Antibody replacements against a ThiS family protein

The target is a ThiS family protein from Alphaproteobacteria: MVEVHLWSGLRSLAGGCEVVSVEARDTGEMLRALVRAHPELQAPIDAGVSVAIDGRVIASGLTEPIPEGAEVYLMQRLRGG

The starting antibody Fv, numbered sequentially along each chain, is: VH: QVQLKESGPGLVAPSQSLSITCTVSGFSLTTRLINWVRQPPGKGLEWLGMIRGSGSASYNSALKSRLSISKDNSKSQVFLKMNSLHTDDTARYYCARNKHLALDYWGQGTTLTVSS VL: DIQMTQSPASLSASVGETVTITCRASGNIYDILAWYQQKQGKSPQLLVYYADSLEDGVPSRFSGSGSGTQYSLKINSLQPEDFGSYYCQHGYELPWTFGGGTKLEIK

Here is the predicted structure of the unmutated complex.
Amino acid sequence: MVEVHLWSGLRSLAGGCEVVSVEARDTGEMLRALVRAHPELQAPIDAGVSVAIDGRVIASGLTEPIPEGAEVYLMQRLRGG
Amino acid sequence: QVQLKESGPGLVAPSQSLSITCTVSGFSLTTRLINWVRQPPGKGLEWLGMIRGSGSASYNSALKSRLSISKDNSKSQVFLKMNSLHTDDTARYYCARNKHLALDYWGQGTTLTVSS
Amino acid sequence: DIQMTQSPASLSASVGETVTITCRASGNIYDILAWYQQKQGKSPQLLVYYADSLEDGVPSRFSGSGSGTQYSLKINSLQPEDFGSYYCQHGYELPWTFGGGTKLEIK
């Protein structure tokens, strides 16, 4: 079970939830599970999001492992400045 | 109610070791990161390190050889240990909770004075 | 390591004025920037995360902006309770680092 924290810009698309719990072992599973729970998250996820796991920003991709007990943040896609 | 509280020895001699305890309530240490930050008198803030729900820790490389962070999940306590203290280690020491790669809740801090 | 350079180091302003505090990062931090207020003798309090997201309970007269290496905190209509010190912090990579602080004094 992974608790995924959403920034304020996504909460309205997740029924107002700040935290969504899903079963996932990597970032790809997590993103798919988030959309199953809250279909309105599909659009921002398709446009691109970034992930932080346990205090570290993760490079984009769908195969980054999520350890048990990890603190996970979904955040706006990193922009090149 | 989320709360963090630091407790430590107050005064320690140079070359000795520091141990500070952060006691938390209102959330679980198994799912939330705790950070340590210090502030020398009249000066700014310095990040010391963090401990993850898993118990894995990361440290500021400038202090890494002298720091150890650990925790006891069942007691809701996080421990900061620092060896080989210098007078420059005199500071207020804080524990704080991670939120969005920032620190949303801070303890009141505990002052460490390193003096002979 | 990414260093945060904060300016000004001190600032005096009157109640009702608008002030701006700035932080420059030595490398791109991709909007992963927080602002804190610290009143004398107290712990820091989070104001802003992700450069422009206001923490719950923080007055709307505070706002953050910026991107890349340049970030700002703006305080509109300054109130007496706003005096104290302000710090920026990046969380893009470890170690996290803070700016040197800005001491805001109310005239």
């Amino acid at each position: 079970m992974v608790e995924v924290h959403l920034w304020s810009g996504l909460r309205s698309l997740a029924g107002g939830c700040e935290v969504v719990s899903v079963e996932a072992r990597d970032t790809g599973e997590m993103l798919r599970a988030l959309v199953r729970a809250h279909p309105e998250l599909q659009a921002p996820i398709d446009a691109g999001v970034s992930v932080a796991i346990d205090g570290r920003v993760i490079a984009s991709g769908l195969t980054e492992p999520i350890p048990e007990g990890a603190e996970v943040y979904l955040m706006q896609r990193l922009r090149g400045g | 109610q989320v709360q963090l509280k630091e407790s430590g020895p107050g005064l320690v001699a140079p070359s000795q070791s520091l141990s500070i305890t952060c006691t938390v309530s209102g959330f679980s240490l198994t799912t939330r990161l705790i950070n340590w930050v210090r502030q020398p008198p009249g000066k700014g803030l310095e990040w010391l390190g963090m401990i993850r729900g898993s118990g894995s820790a990361s440290y500021n490389s400038a202090l890494k050889s002298r720091l150890s962070i650990s925790k006891d999940n069942s007691k809701s306590q996080v421990f900061l240990k620092m060896n080989s203290l210098h007078t420059d280690d005199t500071a207020r020491y804080y524990c704080a909770r991670n939120k969005h790669l920032a620190l949303d809740y801070w303890g009141q801090g505990t002052t460490l004075t390193v003096s002979s | 390591d990414i260093q945060m350079t904060q300016s000004p180091a001190s600032l005096s302003a009157s109640v009702g004025e608008t002030v701006t505090i700035t932080c420059r990062a030595s490398g791109n931090i991709y909007d992963i920037l927080a602002w804190y207020q610290q009143k004398q003798g107290k712990s820091p309090q989070l104001l802003v995360y992700y450069a422009d997201s206001l923490e719950d309970g923080v007055p709307s007269r505070f706002s953050g902006s910026g991107s890349g290496t340049q970030y700002s905190l703006k305080i509109n209509s300054l109130q007496p309770e706003d005096f104290g010190s302000y710090y920026c912090q990046h969380g893009y990579e470890l170690p996290w680092t803070f700016g040197g602080g800005t001491k805001l004094e109310i005239k």

All structures and binding effects here are computed predictions, not measurements.

1. What does heavy Leu33→Phe do? This CDR-H1 leucine rests against target Asp54 and Glu71, and its backbone forms a hydrogen bond with Glu71. The replacement is predicted to be severely damaging, so the starting design remains the baseline. The variant has no reliably modelled binding position, but a rigid aromatic ring may fit poorly in the space leucine occupies.

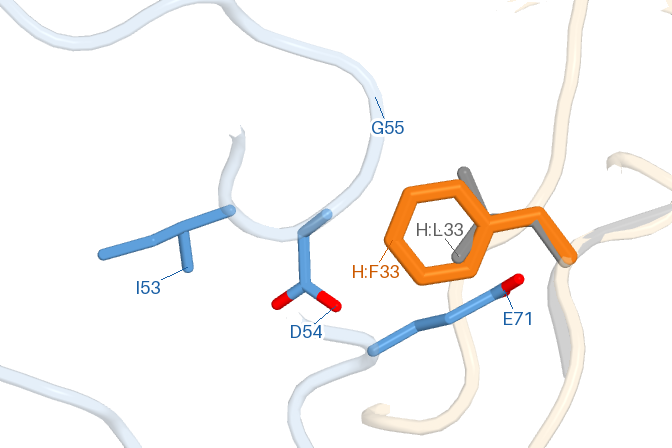
Heavy Leu33→Phe is overlaid on the baseline pose near target Asp54, Gly55 and Glu71, with the old side chain gray, the new one orange and target residues blue. These views use one predicted model apiece and draw its polar contacts as dashes; some don't hold up in repeat predictions, and the text doesn't count them.

2. How does heavy Lys99→Ala fare? The lysine, in CDR-H3, lies close to another positive charge, target Arg11. Predicted affinity is essentially unchanged, and the baseline stays. Alanine removes the like-charge pairing and only grazes target Tyr73, so either the repulsion is mild or relieving it is offset by losing the long side chain.

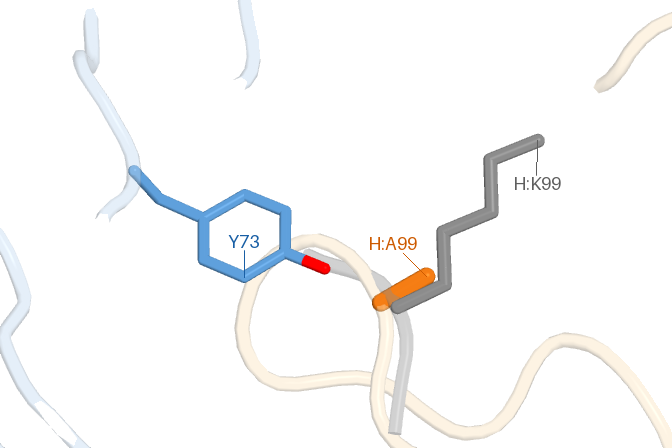
Heavy Lys99→Ala is shown with target Tyr73.

3. What about heavy His100→Met, next door in CDR-H3? The histidine lies against target Trp7 and Tyr73. This replacement is expected to enhance affinity and enters the baseline. Methionine keeps those partners and also reaches target Met75, probably because a flexible, nonpolar side chain suits this aromatic and hydrophobic patch. Elsewhere, light Ser53 gains a hydrogen bond to target Trp7, heavy Lys99 is no longer close to target Arg11, and light Tyr30 leaves target Leu78.

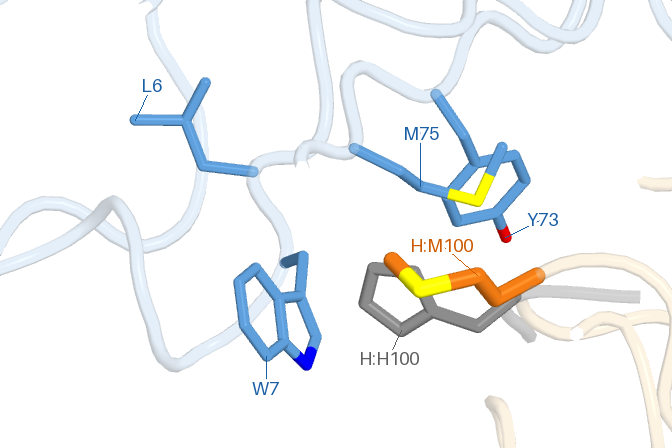
Heavy His100→Met is shown with target Leu6, Trp7, Tyr73 and Met75.

4. What follows from light Tyr50→Glu? This CDR-L2 tyrosine sits against target Trp7, Met75 and Arg77, with a backbone hydrogen bond to Arg77. The variant is expected to be a far weaker binder and is set aside. Its placement on the target is uncertain, but exchanging a broad ring for a carboxylate plausibly sacrifices nonpolar packing on Trp7 and Met75.

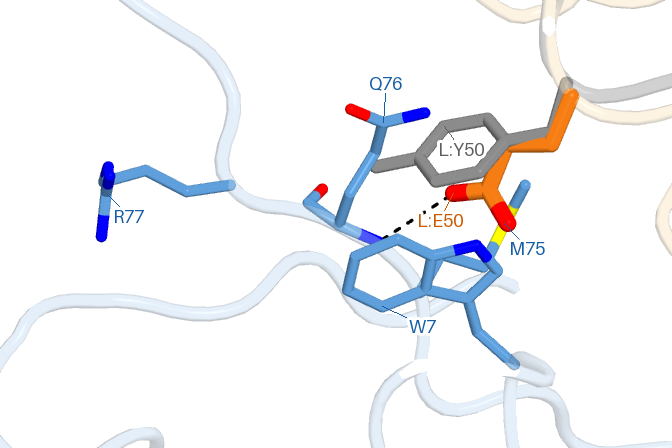
Light Tyr50→Glu is shown with target Trp7, Met75, Gln76 and Arg77.

5. How does the complex respond to light Leu94→Asp? The CDR-L3 leucine leans on target Arg56. The replacement is predicted to be tolerated, with no real gain, and is not kept. Aspartate makes no lasting contact with the target, despite the arginine's opposite charge, while light Tyr50 picks up a hydrogen bond to the backbone of target Arg77. The leucine's packing seems dispensable in this setting.

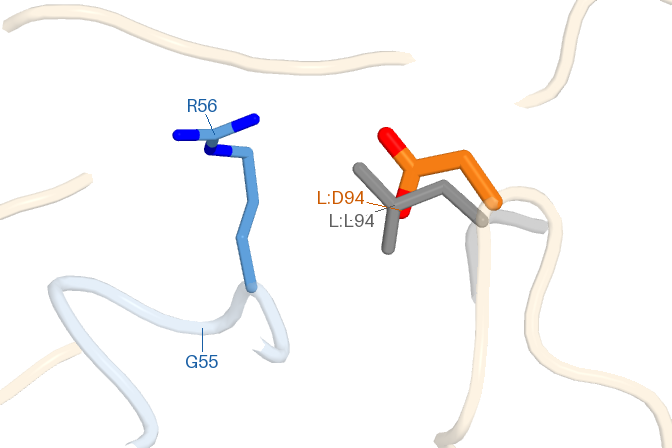
Light Leu94→Asp is shown with target Gly55 and Arg56.

6. What happens with heavy Leu33→Arg? The leucine's neighbors, target Asp54 and Glu71, are both acidic. Arginine is predicted to destabilize the complex greatly, so leucine stays. No dependable bound structure emerges. Taken with trial 1, this suggests that the site needs leucine's compact, nonpolar shape more than a complementary charge.

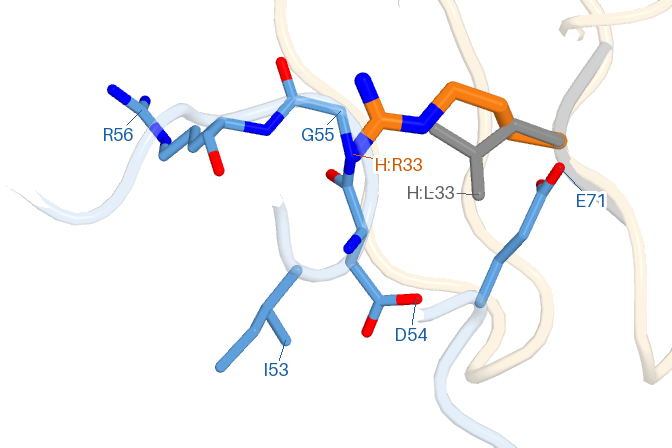
Heavy Leu33→Arg is overlaid on the baseline pose near target Asp54, Gly55, Arg56 and Glu71.

7. How does heavy Arg32→Leu + heavy Leu33→Glu turn out? In CDR-H1, Arg32 lies along target Glu71, forms a salt bridge with it and hydrogen-bonds to target Tyr73, while Leu33 contacts target Asp54 and Glu71. The pair is expected to reduce affinity sharply and is dropped. The variant cannot be placed with confidence. It removes the positive partner of Glu71 and adds an acid beside two target acids, and either change could be responsible.

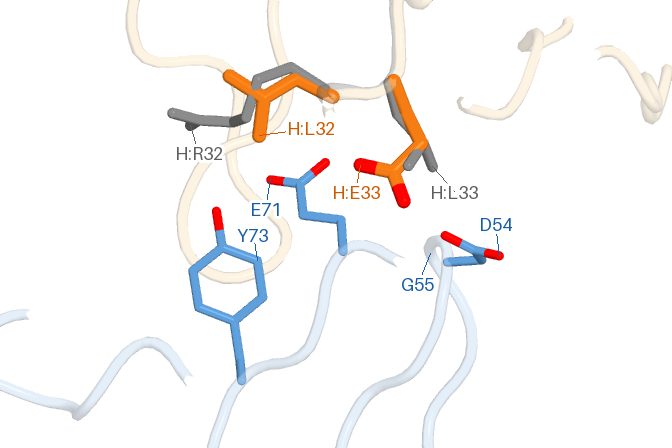
Heavy Arg32→Leu + heavy Leu33→Glu is overlaid on the baseline pose near target Asp54, Gly55, Glu71 and Tyr73.

8. What is the effect of heavy Ser58→Asp + light Asp52→Asn? The CDR-H2 serine only brushes target Arg56, and the CDR-L2 aspartate forms a salt bridge with target Arg77. Together the replacements are expected to help, and both join the baseline. Heavy Asp58 now makes a salt bridge with Arg56, whereas light Asn52 gives up its bridge and just skims target Trp7 and Leu78. Heavy Arg32 loses its packing on target Glu71 but keeps the charge pairing. The new bridge is an appealing explanation, since Arg56 also lies near the positive heavy Arg52, but neither replacement is tested alone.

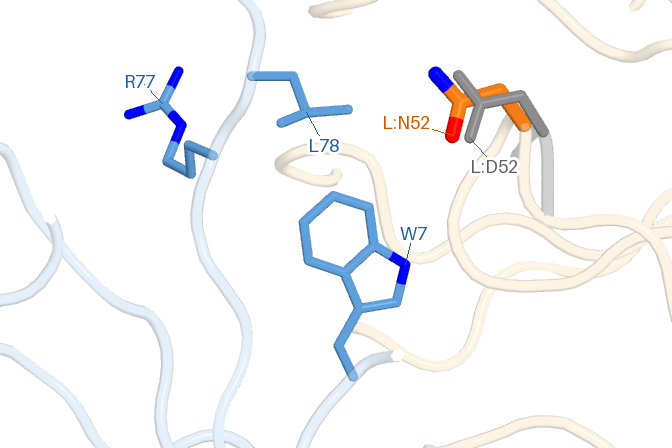
Light Asp52→Asn is shown with target Trp7, Arg77 and Leu78.

9. What does heavy Lys99→Ala do on this baseline? The lysine now has only a glancing contact with target Tyr73. This time the replacement is expected to hurt, and lysine is retained. Alanine touches Tyr73 just as lightly, so the contacts do not explain the loss. Comparison with trial 2 shows that a replacement's predicted effect can depend on the rest of the design.

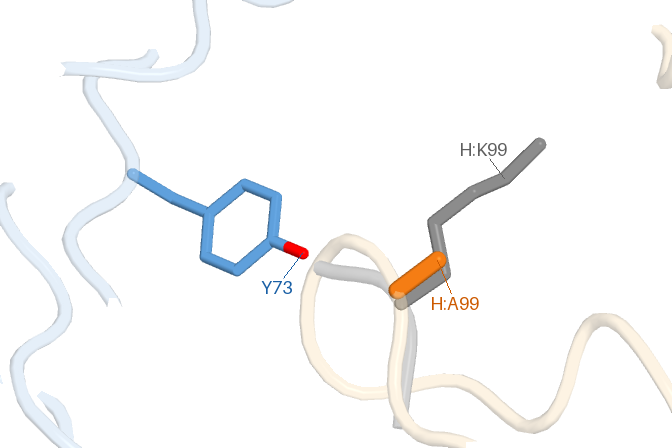
Heavy Lys99→Ala is shown beside target Tyr73.

10. What comes of heavy Lys99→Tyr + heavy Met100→His + light Trp96→Ser? Lys99 grazes target Tyr73, Met100 covers target Trp7, Tyr73 and Met75, and Trp96 in CDR-L3 lightly meets target Gly55. The combination is predicted to be highly damaging, and the baseline holds. Tyr99 hydrogen-bonds to target Arg11 and His100 to the backbone of target Leu6, but His100 misses Met75 and Ser96 has no steady partner. Light Tyr30 gains target Arg79, while light Ile32 loses target Val57. The new hydrogen bonds may not repay the lost packing, and removing the tryptophan could also disturb the junction of the heavy and light chains.

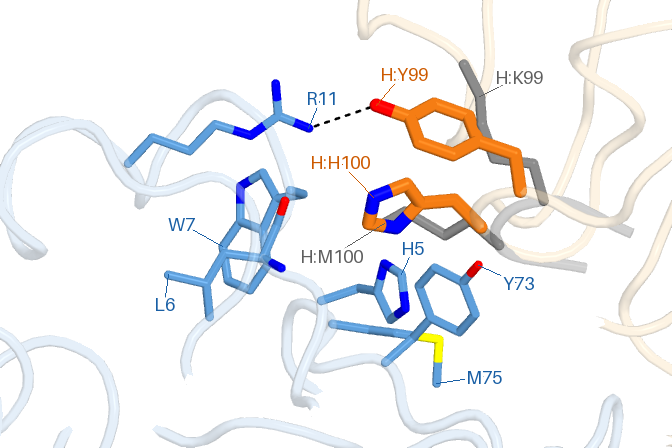
Heavy Lys99→Tyr and heavy Met100→His are shown with target Leu6, Trp7, Arg11, Tyr73 and Met75.

11. How does light Tyr50→Glu behave in the present design? The tyrosine now lies against target Trp7, Met75 and Gln76 and hydrogen-bonds to the Gln76 backbone. A large drop in affinity is again expected, so tyrosine stays. Glutamate keeps these contacts and adds a hydrogen bond to Trp7. Heavy Leu101 also reaches Met75, and light Tyr30 reaches target Leu78 and Arg79. The contacts alone do not account for the drop, but partly burying a charge against nonpolar side chains is probably costly, which would also fit trial 4.

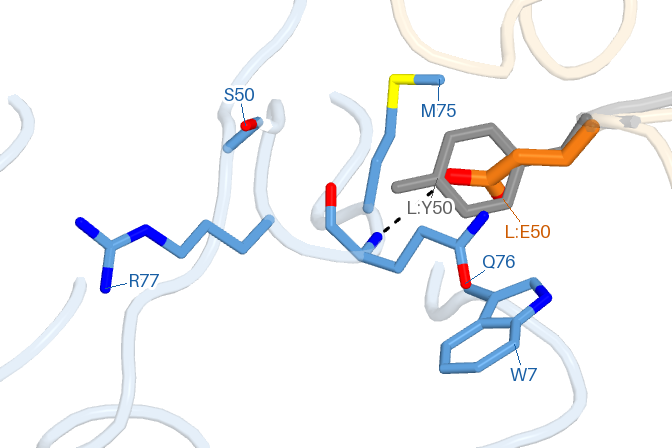
Light Tyr50→Glu is shown with target Trp7, Ser50, Met75, Gln76 and Arg77.

12. Where does heavy Arg32→Pro + light Ser53→Leu + light Tyr92→Val lead? Arg32 forms its salt bridge with target Glu71, Ser53 in CDR-L2 hydrogen-bonds to target Trp7, and Tyr92 in CDR-L3 rests on target Val57. The result is expected to be a much weaker binder and is not carried forward. Pro32 and Val92 scarcely reach their former partners, and Leu53 trades the hydrogen bond for packing on Trp7. Heavy Thr31 settles against Glu71, while heavy Met50 leaves target Gly55. Several interactions fade at once, so the blame cannot be assigned to one replacement.

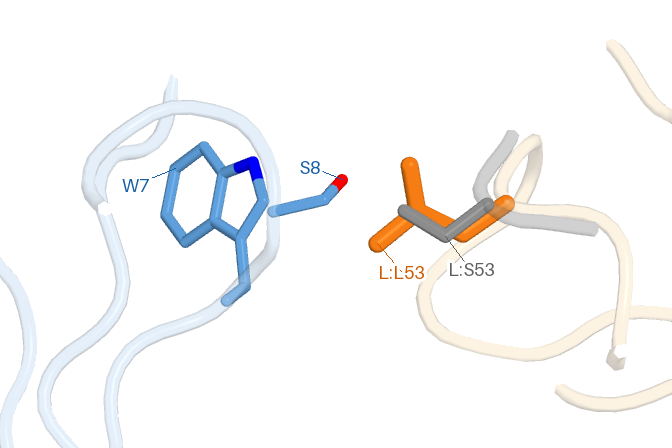
Light Ser53→Leu is shown with target Trp7 and Ser8.

13. What does heavy Arg32→Met + heavy Met50→Lys bring? Arg32 pairs with target Glu71, and Met50 in CDR-H2 lies against target Gly55. These replacements are predicted to destabilize the complex severely, leaving the baseline as it is. No trustworthy binding arrangement is found. Methionine cannot form the salt bridge, and lysine may be hard to bury against a glycine, so both are plausible causes.

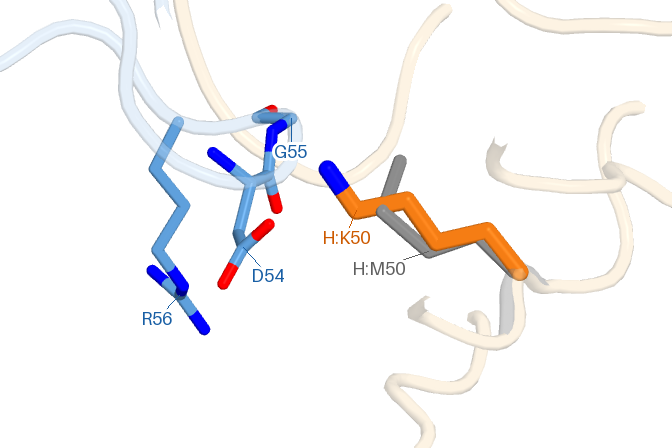
Heavy Met50→Lys is overlaid on the baseline pose near target Asp54, Gly55 and Arg56.

14. How do heavy Met100→His + light Tyr30→His + light Leu94→Met act together? Met100 spans target Trp7, Tyr73 and Met75, Tyr30 in CDR-L1 leans on target Arg77, and Leu94 leans on target Arg56. The set is expected to hurt badly and is discarded. Met94 keeps Arg56, but light His30 has no stable target contact, and heavy His100 touches target Leu6, Trp7 and Tyr73 without Met75. Light Ser53 loses its hydrogen bond to Trp7, and heavy Lys99 is again near target Arg11. This largely reverses trial 3, so His100 probably contributes, though the light replacements may add to the loss.

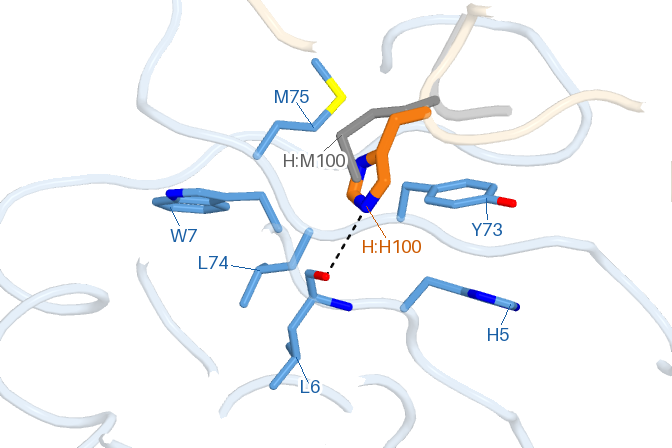
Heavy Met100→His is shown with target Leu6, Trp7, Tyr73 and Met75.

15. What results from heavy Met100→Phe + light Tyr30→Leu + light Asp31→Asn? Met100 sits on target Trp7, Tyr73 and Met75, while in CDR-L1 Tyr30 contacts target Arg77 and Asp31 skims target Leu78 and Arg79. The combination is predicted to be advantageous and becomes the baseline. Phe100 keeps methionine's partners and extends to target His5 and Leu6. Leu30 only brushes target Ser50 and Arg77, and Asn31 only brushes Leu78. Fuller coverage of the hydrophobic patch by the ring is a likely reason, although its share cannot be separated from that of the light replacements.

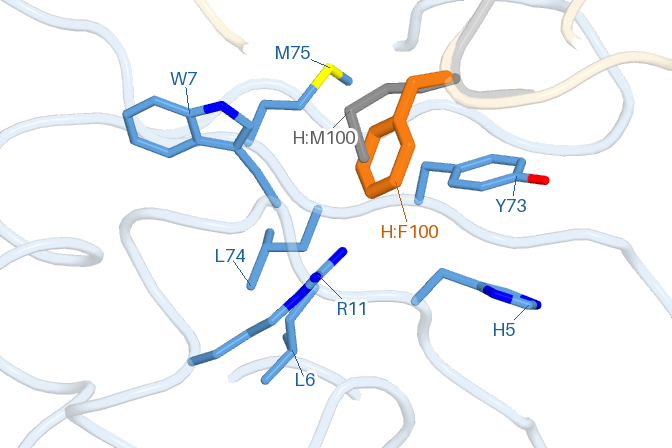
Heavy Met100→Phe is shown with target His5, Leu6, Trp7, Tyr73 and Met75.

16. What happens with heavy Thr31→Gln + heavy Arg52→Tyr + light Leu94→Glu? Thr31 in CDR-H1 grazes target Glu71, and Leu94 rests on target Arg56. Arg52 in CDR-H2 lies against target Asp54 and hydrogen-bonds to its backbone, close to the like charge of Arg56. The set is expected to reduce affinity greatly and is not adopted. How the variant would sit on the target is unclear. Since an acid at light 94 is tolerated in trial 5, losing Arg52 is a reasonable suspect, but this trial does not isolate it.

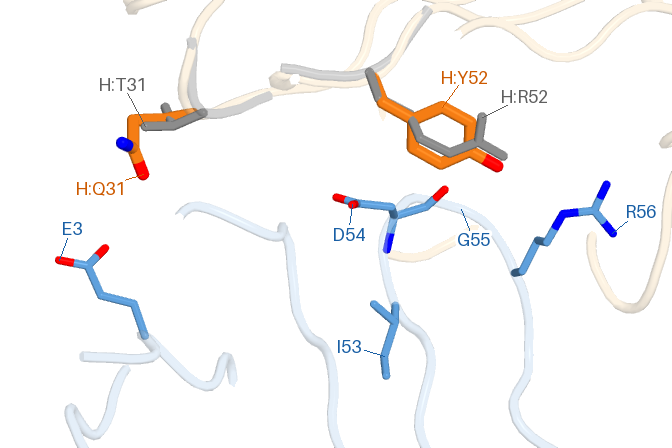
Heavy Thr31→Gln and heavy Arg52→Tyr are overlaid on the baseline pose near target Glu3, Asp54, Gly55 and Arg56.

The best design is the baseline from trial 15, which is expected to be a far stronger binder than the start and has a confidently modelled interface. It carries heavy Ser58→Asp + heavy His100→Phe + light Tyr30→Leu + light Asp31→Asn + light Asp52→Asn.

Its sequence is: VH: QVQLKESGPGLVAPSQSLSITCTVSGFSLTTRLINWVRQPPGKGLEWLGMIRGSGSADYNSALKSRLSISKDNSKSQVFLKMNSLHTDDTARYYCARNKFLALDYWGQGTTLTVSS VL: DIQMTQSPASLSASVGETVTITCRASGNILNILAWYQQKQGKSPQLLVYYANSLEDGVPSRFSGSGSGTQYSLKINSLQPEDFGSYYCQHGYELPWTFGGGTKLEIK

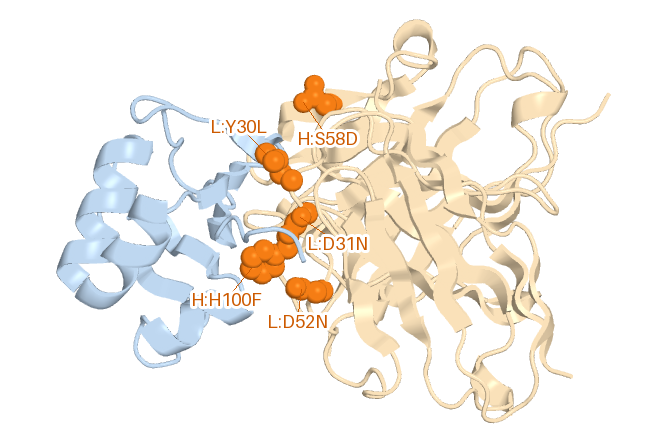
The final complex is shown with the target pale blue, the binder pale orange and side chains that differ from the start as orange spheres.

The predictions favor nonpolar coverage of the target patch formed by Trp7, Tyr73 and Met75. That means methionine or, in the best design, phenylalanine at heavy 100, along with tyrosine at light 50 and a hydrogen bond to Trp7 from light Ser53. Around target Asp54 and Glu71 they favor a compact leucine at heavy 33, and the best design also keeps heavy Arg32, Arg52 and Asn98 as polar partners. Heavy Asp58 pairs with target Arg56, heavy Met50 and Leu101 cover target Gly55, and light Ile32 and Tyr92 cover target Val57. Support for these partners, apart from heavy 33, heavy 100 and light 50, comes from combined replacements or modelled contacts alone.

The predictions argue against bulky or charged side chains at heavy 33, glutamate at light 50, histidine at heavy 100 and, on the later baseline, alanine at heavy 99. Every variant lacking heavy Arg32 also fares much worse, though always with other replacements present. Against this target, a nearby opposite charge or an extra hydrogen bond does not by itself predict a gain, especially when it costs well-fitted nonpolar packing.